Shaping an antibody Fv against a Paenibacillus DUF1292 protein

The surface this antibody covers on the DUF1292 domain-containing protein from Paenibacillus spans hydrophobic strand residues, a lysine-bearing helix and the C-terminal tail. All structures and outcomes here are model predictions, and experiments might show otherwise.

Target: MTQPNVKVLHDLKDSFGNEIILFDEQGESTAYRILAEFEHESLAYAVIQSKELQKEGEVAIFRIVRNEDGAPELETIEDDDEWETVSELYDEMTVPSDLE

Starting design: VH: EVQLQQSGTVLARPGTSVKMSCKASGYSIIFLHIHWVKQRPGQGLEWIGSILPAYGETNYKQKFKGKAKLTAVTSASTAYMEVNSLTNEDSAVYYCTRWTPYFNFAYWGQGTLVTVSA VL: DIQMTQTTSSLSASLGDRVTIGCRASQDIDDDVNWYQQKPDGAVRLLIYYANRLYSGVPSRFSGSGSGTHFSLTISNLEQEDIGTYFCHQYDWDGVTFGSGTKLEIK

Predicted complex (target, then binder):
Amino acid sequence: MTQPNVKVLHDLKDSFGNEIILFDEQGESTAYRILAEFEHESLAYAVIQSKELQKEGEVAIFRIVRNEDGAPELETIEDDDEWETVSELYDEMTVPSDLE
Amino acid sequence: EVQLQQSGTVLARPGTSVKMSCKASGYSIIFLHIHWVKQRPGQGLEWIGSILPAYGETNYKQKFKGKAKLTAVTSASTAYMEVNSLTNEDSAVYYCTRWTPYFNFAYWGQGTLVTVSA
Amino acid sequence: DIQMTQTTSSLSASLGDRVTIGCRASQDIDDDVNWYQQKPDGAVRLLIYYANRLYSGVPSRFSGSGSGTHFSLTISNLEQEDIGTYFCHQYDWDGVTFGSGTKLEIK
Repeated sequence: MTQPNVKVLHDLKDSFGNEIILFDEQGESTAYRILAEFEHESLAYAVIQSKELQKEGEVAIFRIVRNEDGAPELETIEDDDEWETVSELYDEMTVPSDLE
Repeated sequence: EVQLQQSGTVLARPGTSVKMSCKASGYSIIFLHIHWVKQRPGQGLEWIGSILPAYGETNYKQKFKGKAKLTAVTSASTAYMEVNSLTNEDSAVYYCTRWTPYFNFAYWGQGTLVTVSA
Repeated sequence: DIQMTQTTSSLSASLGDRVTIGCRASQDIDDDVNWYQQKPDGAVRLLIYYANRLYSGVPSRFSGSGSGTHFSLTISNLEQEDIGTYFCHQYDWDGVTFGSGTKLEIK
């Protein structure tokens, strides 16, 4: 199976460099490495990872949106089908599937 | 195939440069982290640096900054390493390996032997 | 920089033996240690990740343990194909460190 092509974006990297800091509901901060930014079906997505996610072999996936000032922000993907589609696109670009 | 295919053996003179390649046959490297590792004869593995091709994001071990240069051509699914100002200490096998959030360094190239002699 | 130390440079053991290879980190790295096998022909494969997790397809006679600064790789029921050099390894986004390696020979 061939790897899919996506349009590479750098919206978060342009604003934040290689890492973005996210805060939980208690105000605790966690650094996430920006692994990928890409466009799919006219929507922008980010794949990011904390050290804790790395241990579990997992990533976090968000939609990238622009606020009123034009700055990029992360938006939760609440549609499970959308999340799975984007997750599968990223997996295809990072896990060769020619054997499985 | 899931392998990384590296370019062939290089015989080089001191003071010259060598550019070697690491090709991902049949898949993209655009969001992979490609790492390079040096192994001198009879010695252990020494990390050189890494590149994330989508963004040209590189990291180098301090001793290799200015000595090694990492690049990639995503349309060819190929990463490159150039080692300049060659000396006998650069005679080694050079490996490429890939990192993903799912598999760490599970896949390694076969290595490129570089021999530097007068 | 984090240093990874393998004080035993070589080991000789018999088929069927149980061997343990040690690795020490210069500072607490929790469980952020991988183990690799390099065959005599130079081929490298991942065995263990995050100190004690067996990589897919690796025989169950391999196991890892440890946390903090002391780590070990254990090979039970040693087989001829286990000849090679074993490296511990620490990963960070901004850098990677390998141990010096422990060469395993079968007598």

Binder residues carry H: or L: for the heavy or light chain, each numbered sequentially, and target residues have no prefix. Each step edits the best design so far and is compared with it.

What does H:L52M/H:Y55R/H:Y102R do? Predicted affinity falls sharply, and no reliable binding arrangement emerges. In CDR-H2, H:L52 only grazes the target, but H:Y55 lies against V8, H10 and K13 and hydrogen-bonds to the L9 and E37 backbone. In CDR-H3, H:Y102 meets Y90, D91 and V95. Replacing two well-engaged rings with flexible cations is a plausible cause.

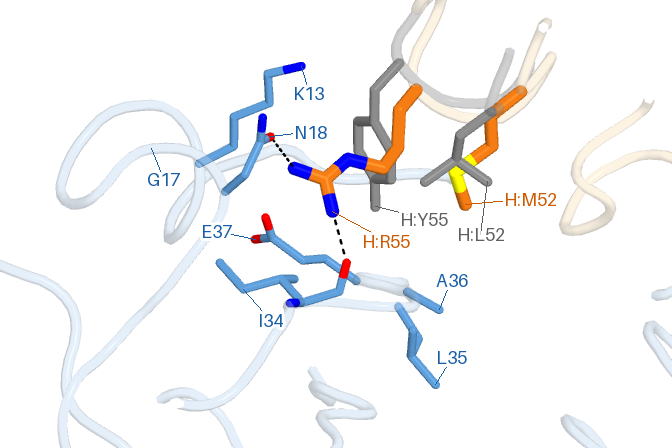
H:Y55R and H:L52M near K13, I34, L35 and E37, with old side chains gray, new ones orange and target residues blue. Only one of the repeated predictions is pictured each time, with dashes for its possible hydrogen bonds; the text counts only contacts that most of the models share.

How does H:Y27F/H:L52R/L:Y50H fare? It underperforms in silico. H:F27 in CDR-H1 keeps the contact with P96, and H:R52 bonds to the I34 backbone, but nearby H:Y55 loses V8 and its backbone bonds. In CDR-L2, the smaller L:H50 still hydrogen-bonds to Q54 but no longer rests against it. Either loss could matter.

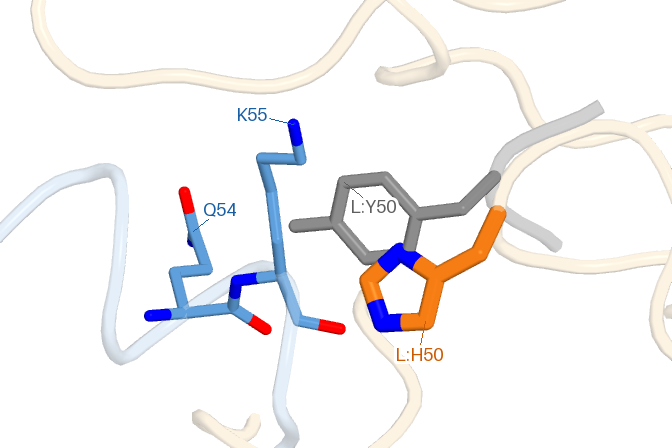
L:Y50H beside Q54 and K55.

What comes of H:Y27N/H:L52N/L:D32Y? Predicted affinity decreases. H:N27 adds a bond to the E92 backbone, H:N52 makes no lasting contact, and L:Y32 in CDR-L1 leans on K51 and K55. However, an acid is gone from beside those lysines, and H:E57 loses its salt bridge to R33, so poorer charge pairing may outweigh the gains.

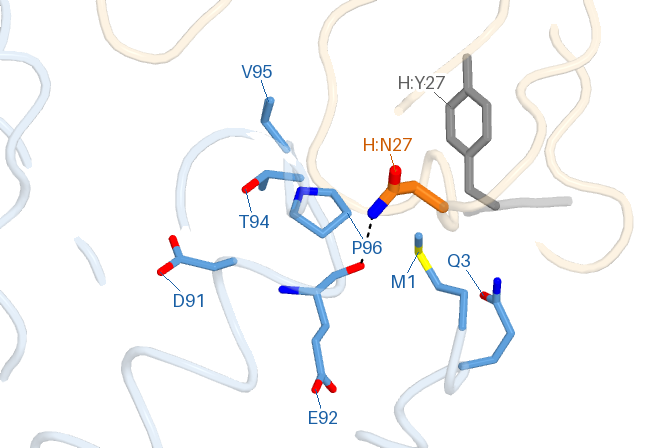
H:Y27N near E92 and P96.

What about L:G95N alone? Predicted affinity rises, and the edit is carried forward. Neither residue at this CDR-L3 position holds a contact with the target, so contacts do not explain the gain. Asparagine might restrain a loop that glycine leaves flexible.

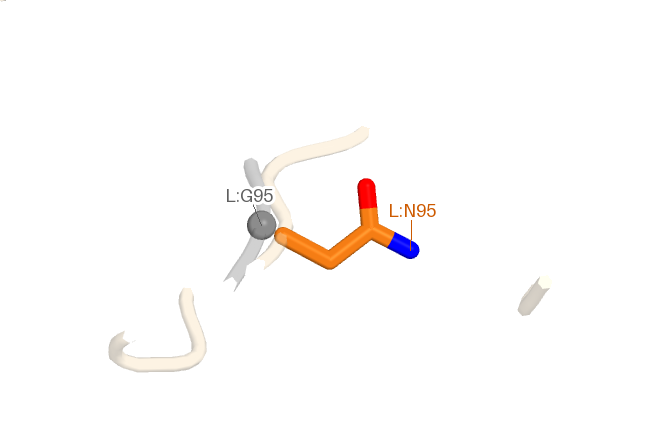
L:G95N, with no target residue close enough to draw.

Where does H:Y102R/L:D31F/L:W93F lead? Predicted affinity is much lower. H:R102 touches only G57, giving up the tyrosine's hold on Y90, D91, T94 and V95. L:F31 in CDR-L1 cannot form the aspartate's salt bridge to K55, and L:F93 in CDR-L3 keeps R33 but no longer reaches L35. Three sites weaken together, so none can be singled out.

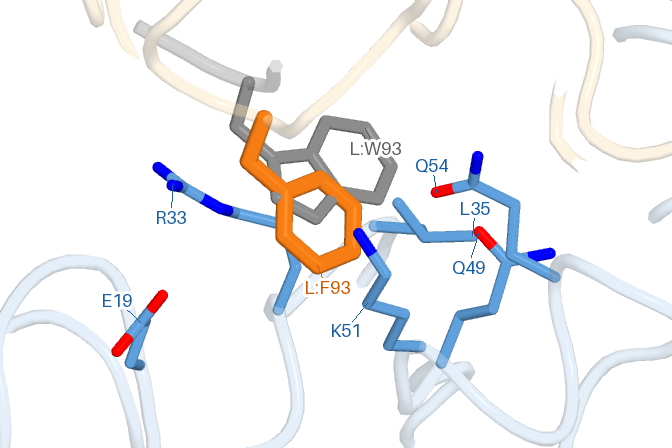
L:W93F near R33 and L35.

How does H:E57L/H:Y102R/L:V96S compare? It badly underperforms in silico, with no dependable placement on the target. Leucine cannot replace the salt bridges from H:E57 in CDR-H2 to K13 and R33, while L:V96 in CDR-L3 has no stable contact to lose. H:Y102R has now accompanied three large drops, which makes it suspect, although it never appears alone.

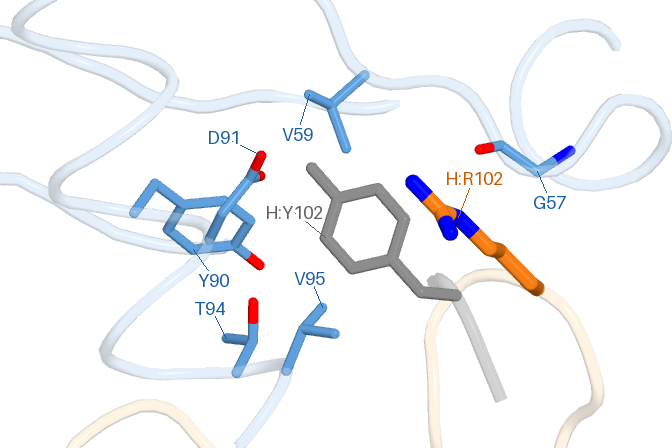
H:Y102R, overlaid on the earlier design's pose, near Y90, D91 and V95.

What happens with H:E57N/H:P101R/L:W93Q? Predicted affinity decreases steeply. H:R101 in CDR-H3 keeps the proline's contacts with V59 and Y90 and adds a salt bridge to D91. But H:N57 trades its salt bridges for a hydrogen bond to N18, L:Q93 loses L35, and H:Y102 leaves Y90. The new ion pair apparently cannot make up for the lost charge pairing and packing.

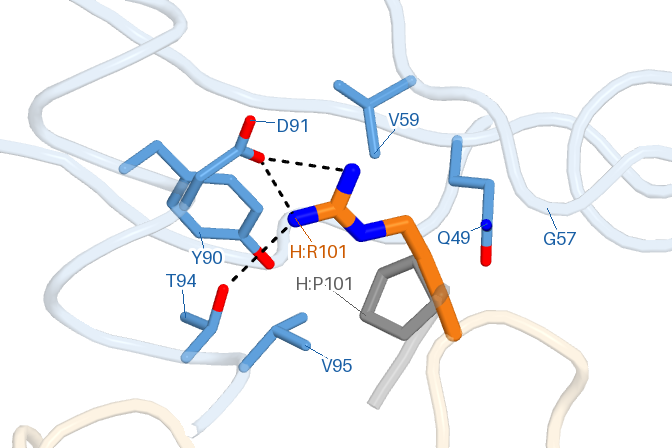
H:P101R among V59, Y90, D91 and T94.

What is the effect of H:F31G? Predicted affinity falls a long way, and the complex can no longer be modelled with confidence. This CDR-H1 phenylalanine nestles against A36, F38 and M93, and glycine leaves nothing to fill that hydrophobic patch. As the only edit, it marks the ring as a likely anchor, though added loop flexibility could contribute.

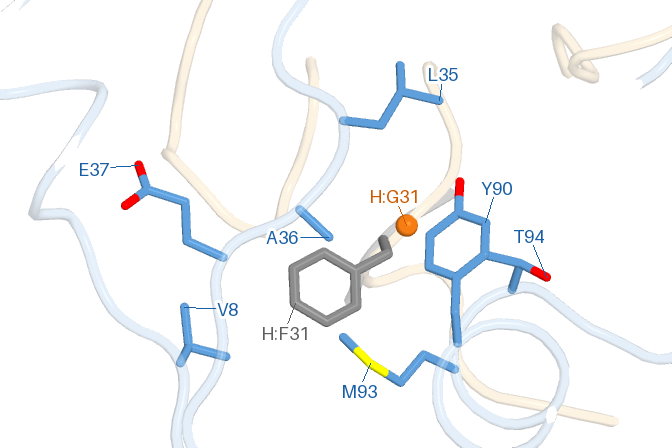
H:F31G near A36, Y90 and M93.

How does H:L32T/H:W99S/L:Y91I turn out? It outperforms in silico and becomes the best design so far. H:T32 in CDR-H1 loosens the leucine's contact with T94, H:S99 in CDR-H3 gives up Q54, and L:I91 in CDR-L3 skims K51 and Q54 as the tyrosine did. Meanwhile H:S28 reaches M93, H:P101 gains a backbone bond to Q49, and H:Y102 now lies along K55, E56 and G57. The smaller side chains may let the loops settle differently, though no edit is isolated.

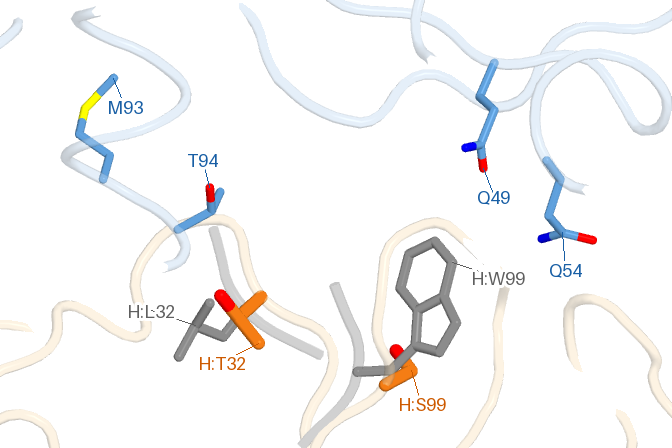
H:L32T and H:W99S near Q49, Q54, M93 and T94.

What follows from H:S28N/H:Y102F/L:Y50K? Predicted affinity is lower. H:N28 in CDR-H1 merely brushes M93, and H:F102 loses K55 and the hydrogen bond to the E56 backbone. L:K50 exchanges the bond to Q54 for one to the K55 backbone, placing a positive charge beside that lysine, and the L:D31 salt bridge disappears. Like charges probably sit poorly here.

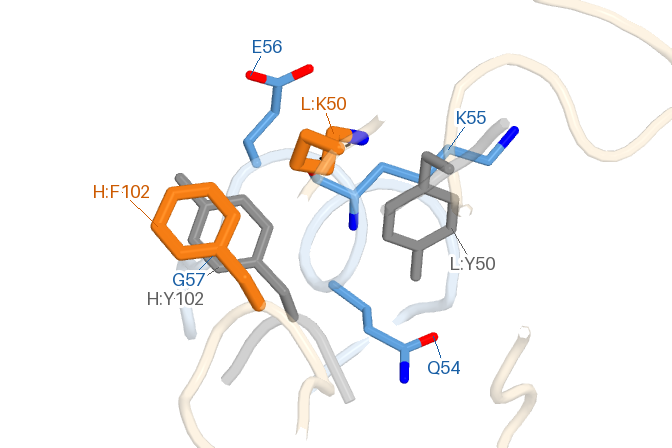
H:Y102F and L:Y50K along Q54, K55, E56 and G57.

What does H:P101W/L:Y50A/L:D94L bring? A large decrease in predicted affinity. H:W101 spreads over G57, V59 and Y90, but the backbone bond to Q49 goes. L:A50 is too short to hold Q54 and K55, and L:L94 in CDR-L3 forfeits the salt bridge to R33. Extra hydrophobic contact seems a poor exchange for these polar links.

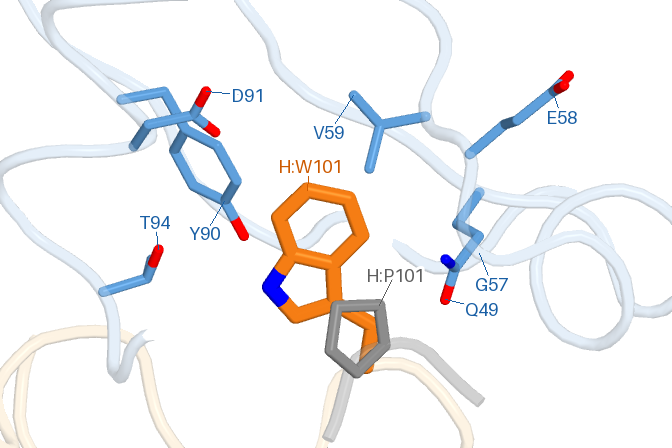
H:P101W near Q49, G57, V59 and Y90.

And H:Y27W/H:P101S/L:W93D? The variant underperforms in silico. The binder shifts on the target, with H:W27 covering V95 and P96 and H:S101 bonding to R33 and Q49. L:D93 abandons the tryptophan's contacts with R33, S50 and K51, and H:Y102 leaves K55 and E56. Even between two basic residues, an acid may be no substitute for a broad ring.

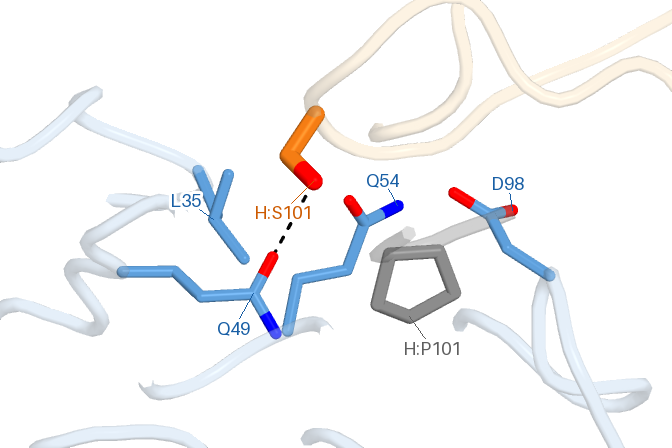
H:P101S near L35 and Q49, with the old binder overlaid on the new pose.

How does H:F31L perform by itself? Predicted affinity falls. Leucine retains A36 and M93 but loses V8 and F38, and H:S28 slips off M93. Taken with the larger drop for glycine, this suggests that the patch rewards hydrophobic bulk and that phenylalanine fills it more completely.

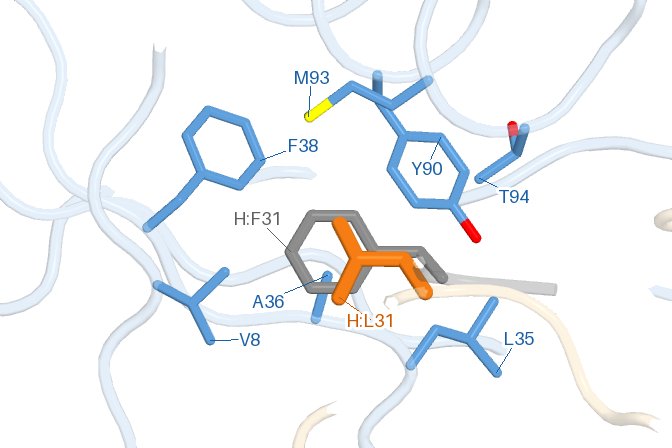
H:F31L among V8, A36, F38 and M93.

What is the result of H:P101D/L:Y50W/L:R53D? Predicted affinity is far lower. H:D101 keeps the backbone bond to Q49 but loses G57. L:W50 covers Q54 and K55 without the tyrosine's hydrogen bond, and L:D53 in CDR-L2 drops the arginine's bond to the K55 backbone. The new acids may also be repelled by E56 and other acidic residues nearby.

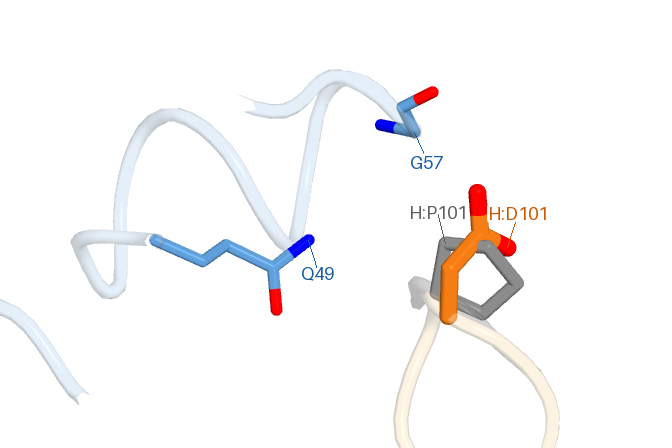
H:P101D beside Q49 and G57.

How does H:F31L/H:A54Y/H:P101L do? Predicted affinity decreases. H:Y54 in CDR-H2 reaches V8, A36 and the E37 backbone where alanine hardly touched the target, and H:L101 adds V59. Yet H:L31 moves away from A36 and F38 toward Y90 and T94, and H:Y55 loses V8 and L9. The new ring may crowd its neighbors, and H:F31L is already unfavorable alone.

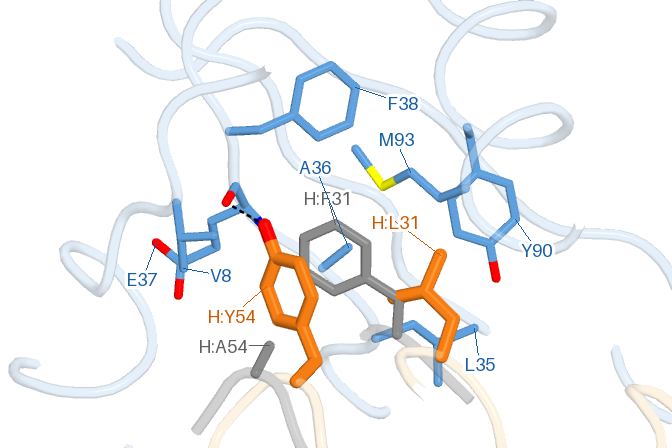
H:F31L and H:A54Y near V8, A36, E37 and M93.

What happens with H:H33F/H:R98F/L:V96T? Predicted affinity increases, and all three edits are kept. H:F33 in CDR-H1 presses against R33 and L35, which histidine only skirted. H:F98 in CDR-H3 swaps a bond to the T94 backbone for contact with V95, while L:T96 stays clear of the target. H:F31 also gains Y90 and a backbone bond with M93. Better coverage of nonpolar surface is a likely explanation, though the edits cannot be separated.

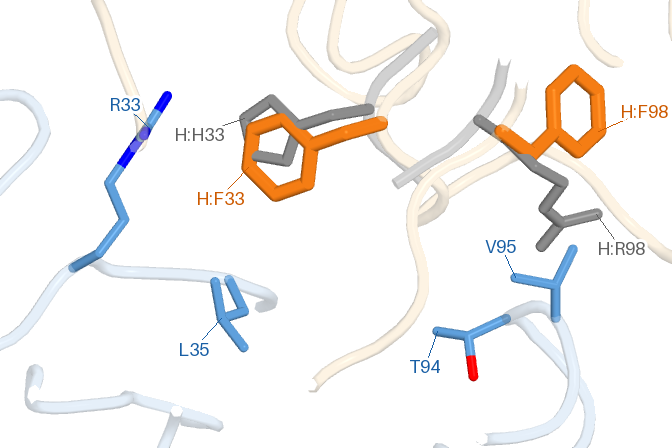
H:H33F and H:R98F near R33, L35, T94 and V95.

The best design overall carries H:L32T/H:H33F/H:R98F/H:W99S/L:Y91I/L:G95N/L:V96T. Its predicted affinity is far higher than that of the starting design, and its interface is modelled with confidence.

Final design: VH: EVQLQQSGTVLARPGTSVKMSCKASGYSIIFTFIHWVKQRPGQGLEWIGSILPAYGETNYKQKFKGKAKLTAVTSASTAYMEVNSLTNEDSAVYYCTFSTPYFNFAYWGQGTLVTVSA VL: DIQMTQTTSSLSASLGDRVTIGCRASQDIDDDVNWYQQKPDGAVRLLIYYANRLYSGVPSRFSGSGSGTHFSLTISNLEQEDIGTYFCHQIDWDNTTFGSGTKLEIK

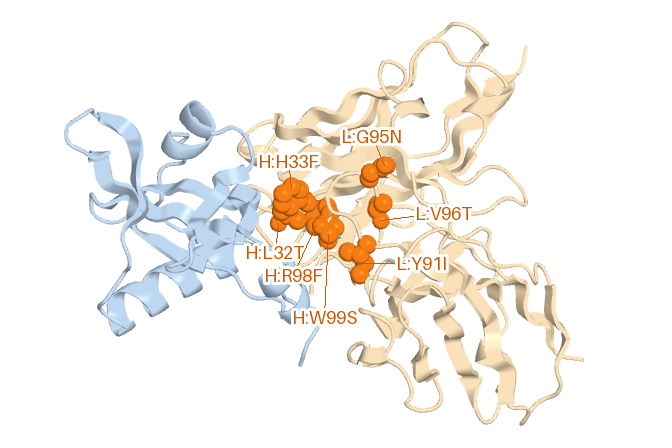
The whole final complex, with the target pale blue, the binder pale orange and side chains that differ from the start as orange spheres.

What does this target want from a binder? The predictions most clearly favor phenylalanine at H:31, against A36, F38, Y90 and M93, and asparagine over glycine at L:95, away from the target. The remaining preferences rest on combined edits. They favor aromatic rings at H:33 for R33 and L35, H:98 for V95 and L:93 for R33, and tyrosines that both pack and hydrogen-bond at H:55, H:102 and L:50. Acids suit H:57, facing K13 and R33, and L:30 to L:32, facing K51 and K55, while arginine at L:53 pairs with E56. Smaller residues at H:32, H:99 and L:91 go well with proline at H:101. The predictions argue against shrinking H:31, putting arginine at H:102 or lysine at L:50, and giving up established salt bridges or ring contacts for new contacts elsewhere.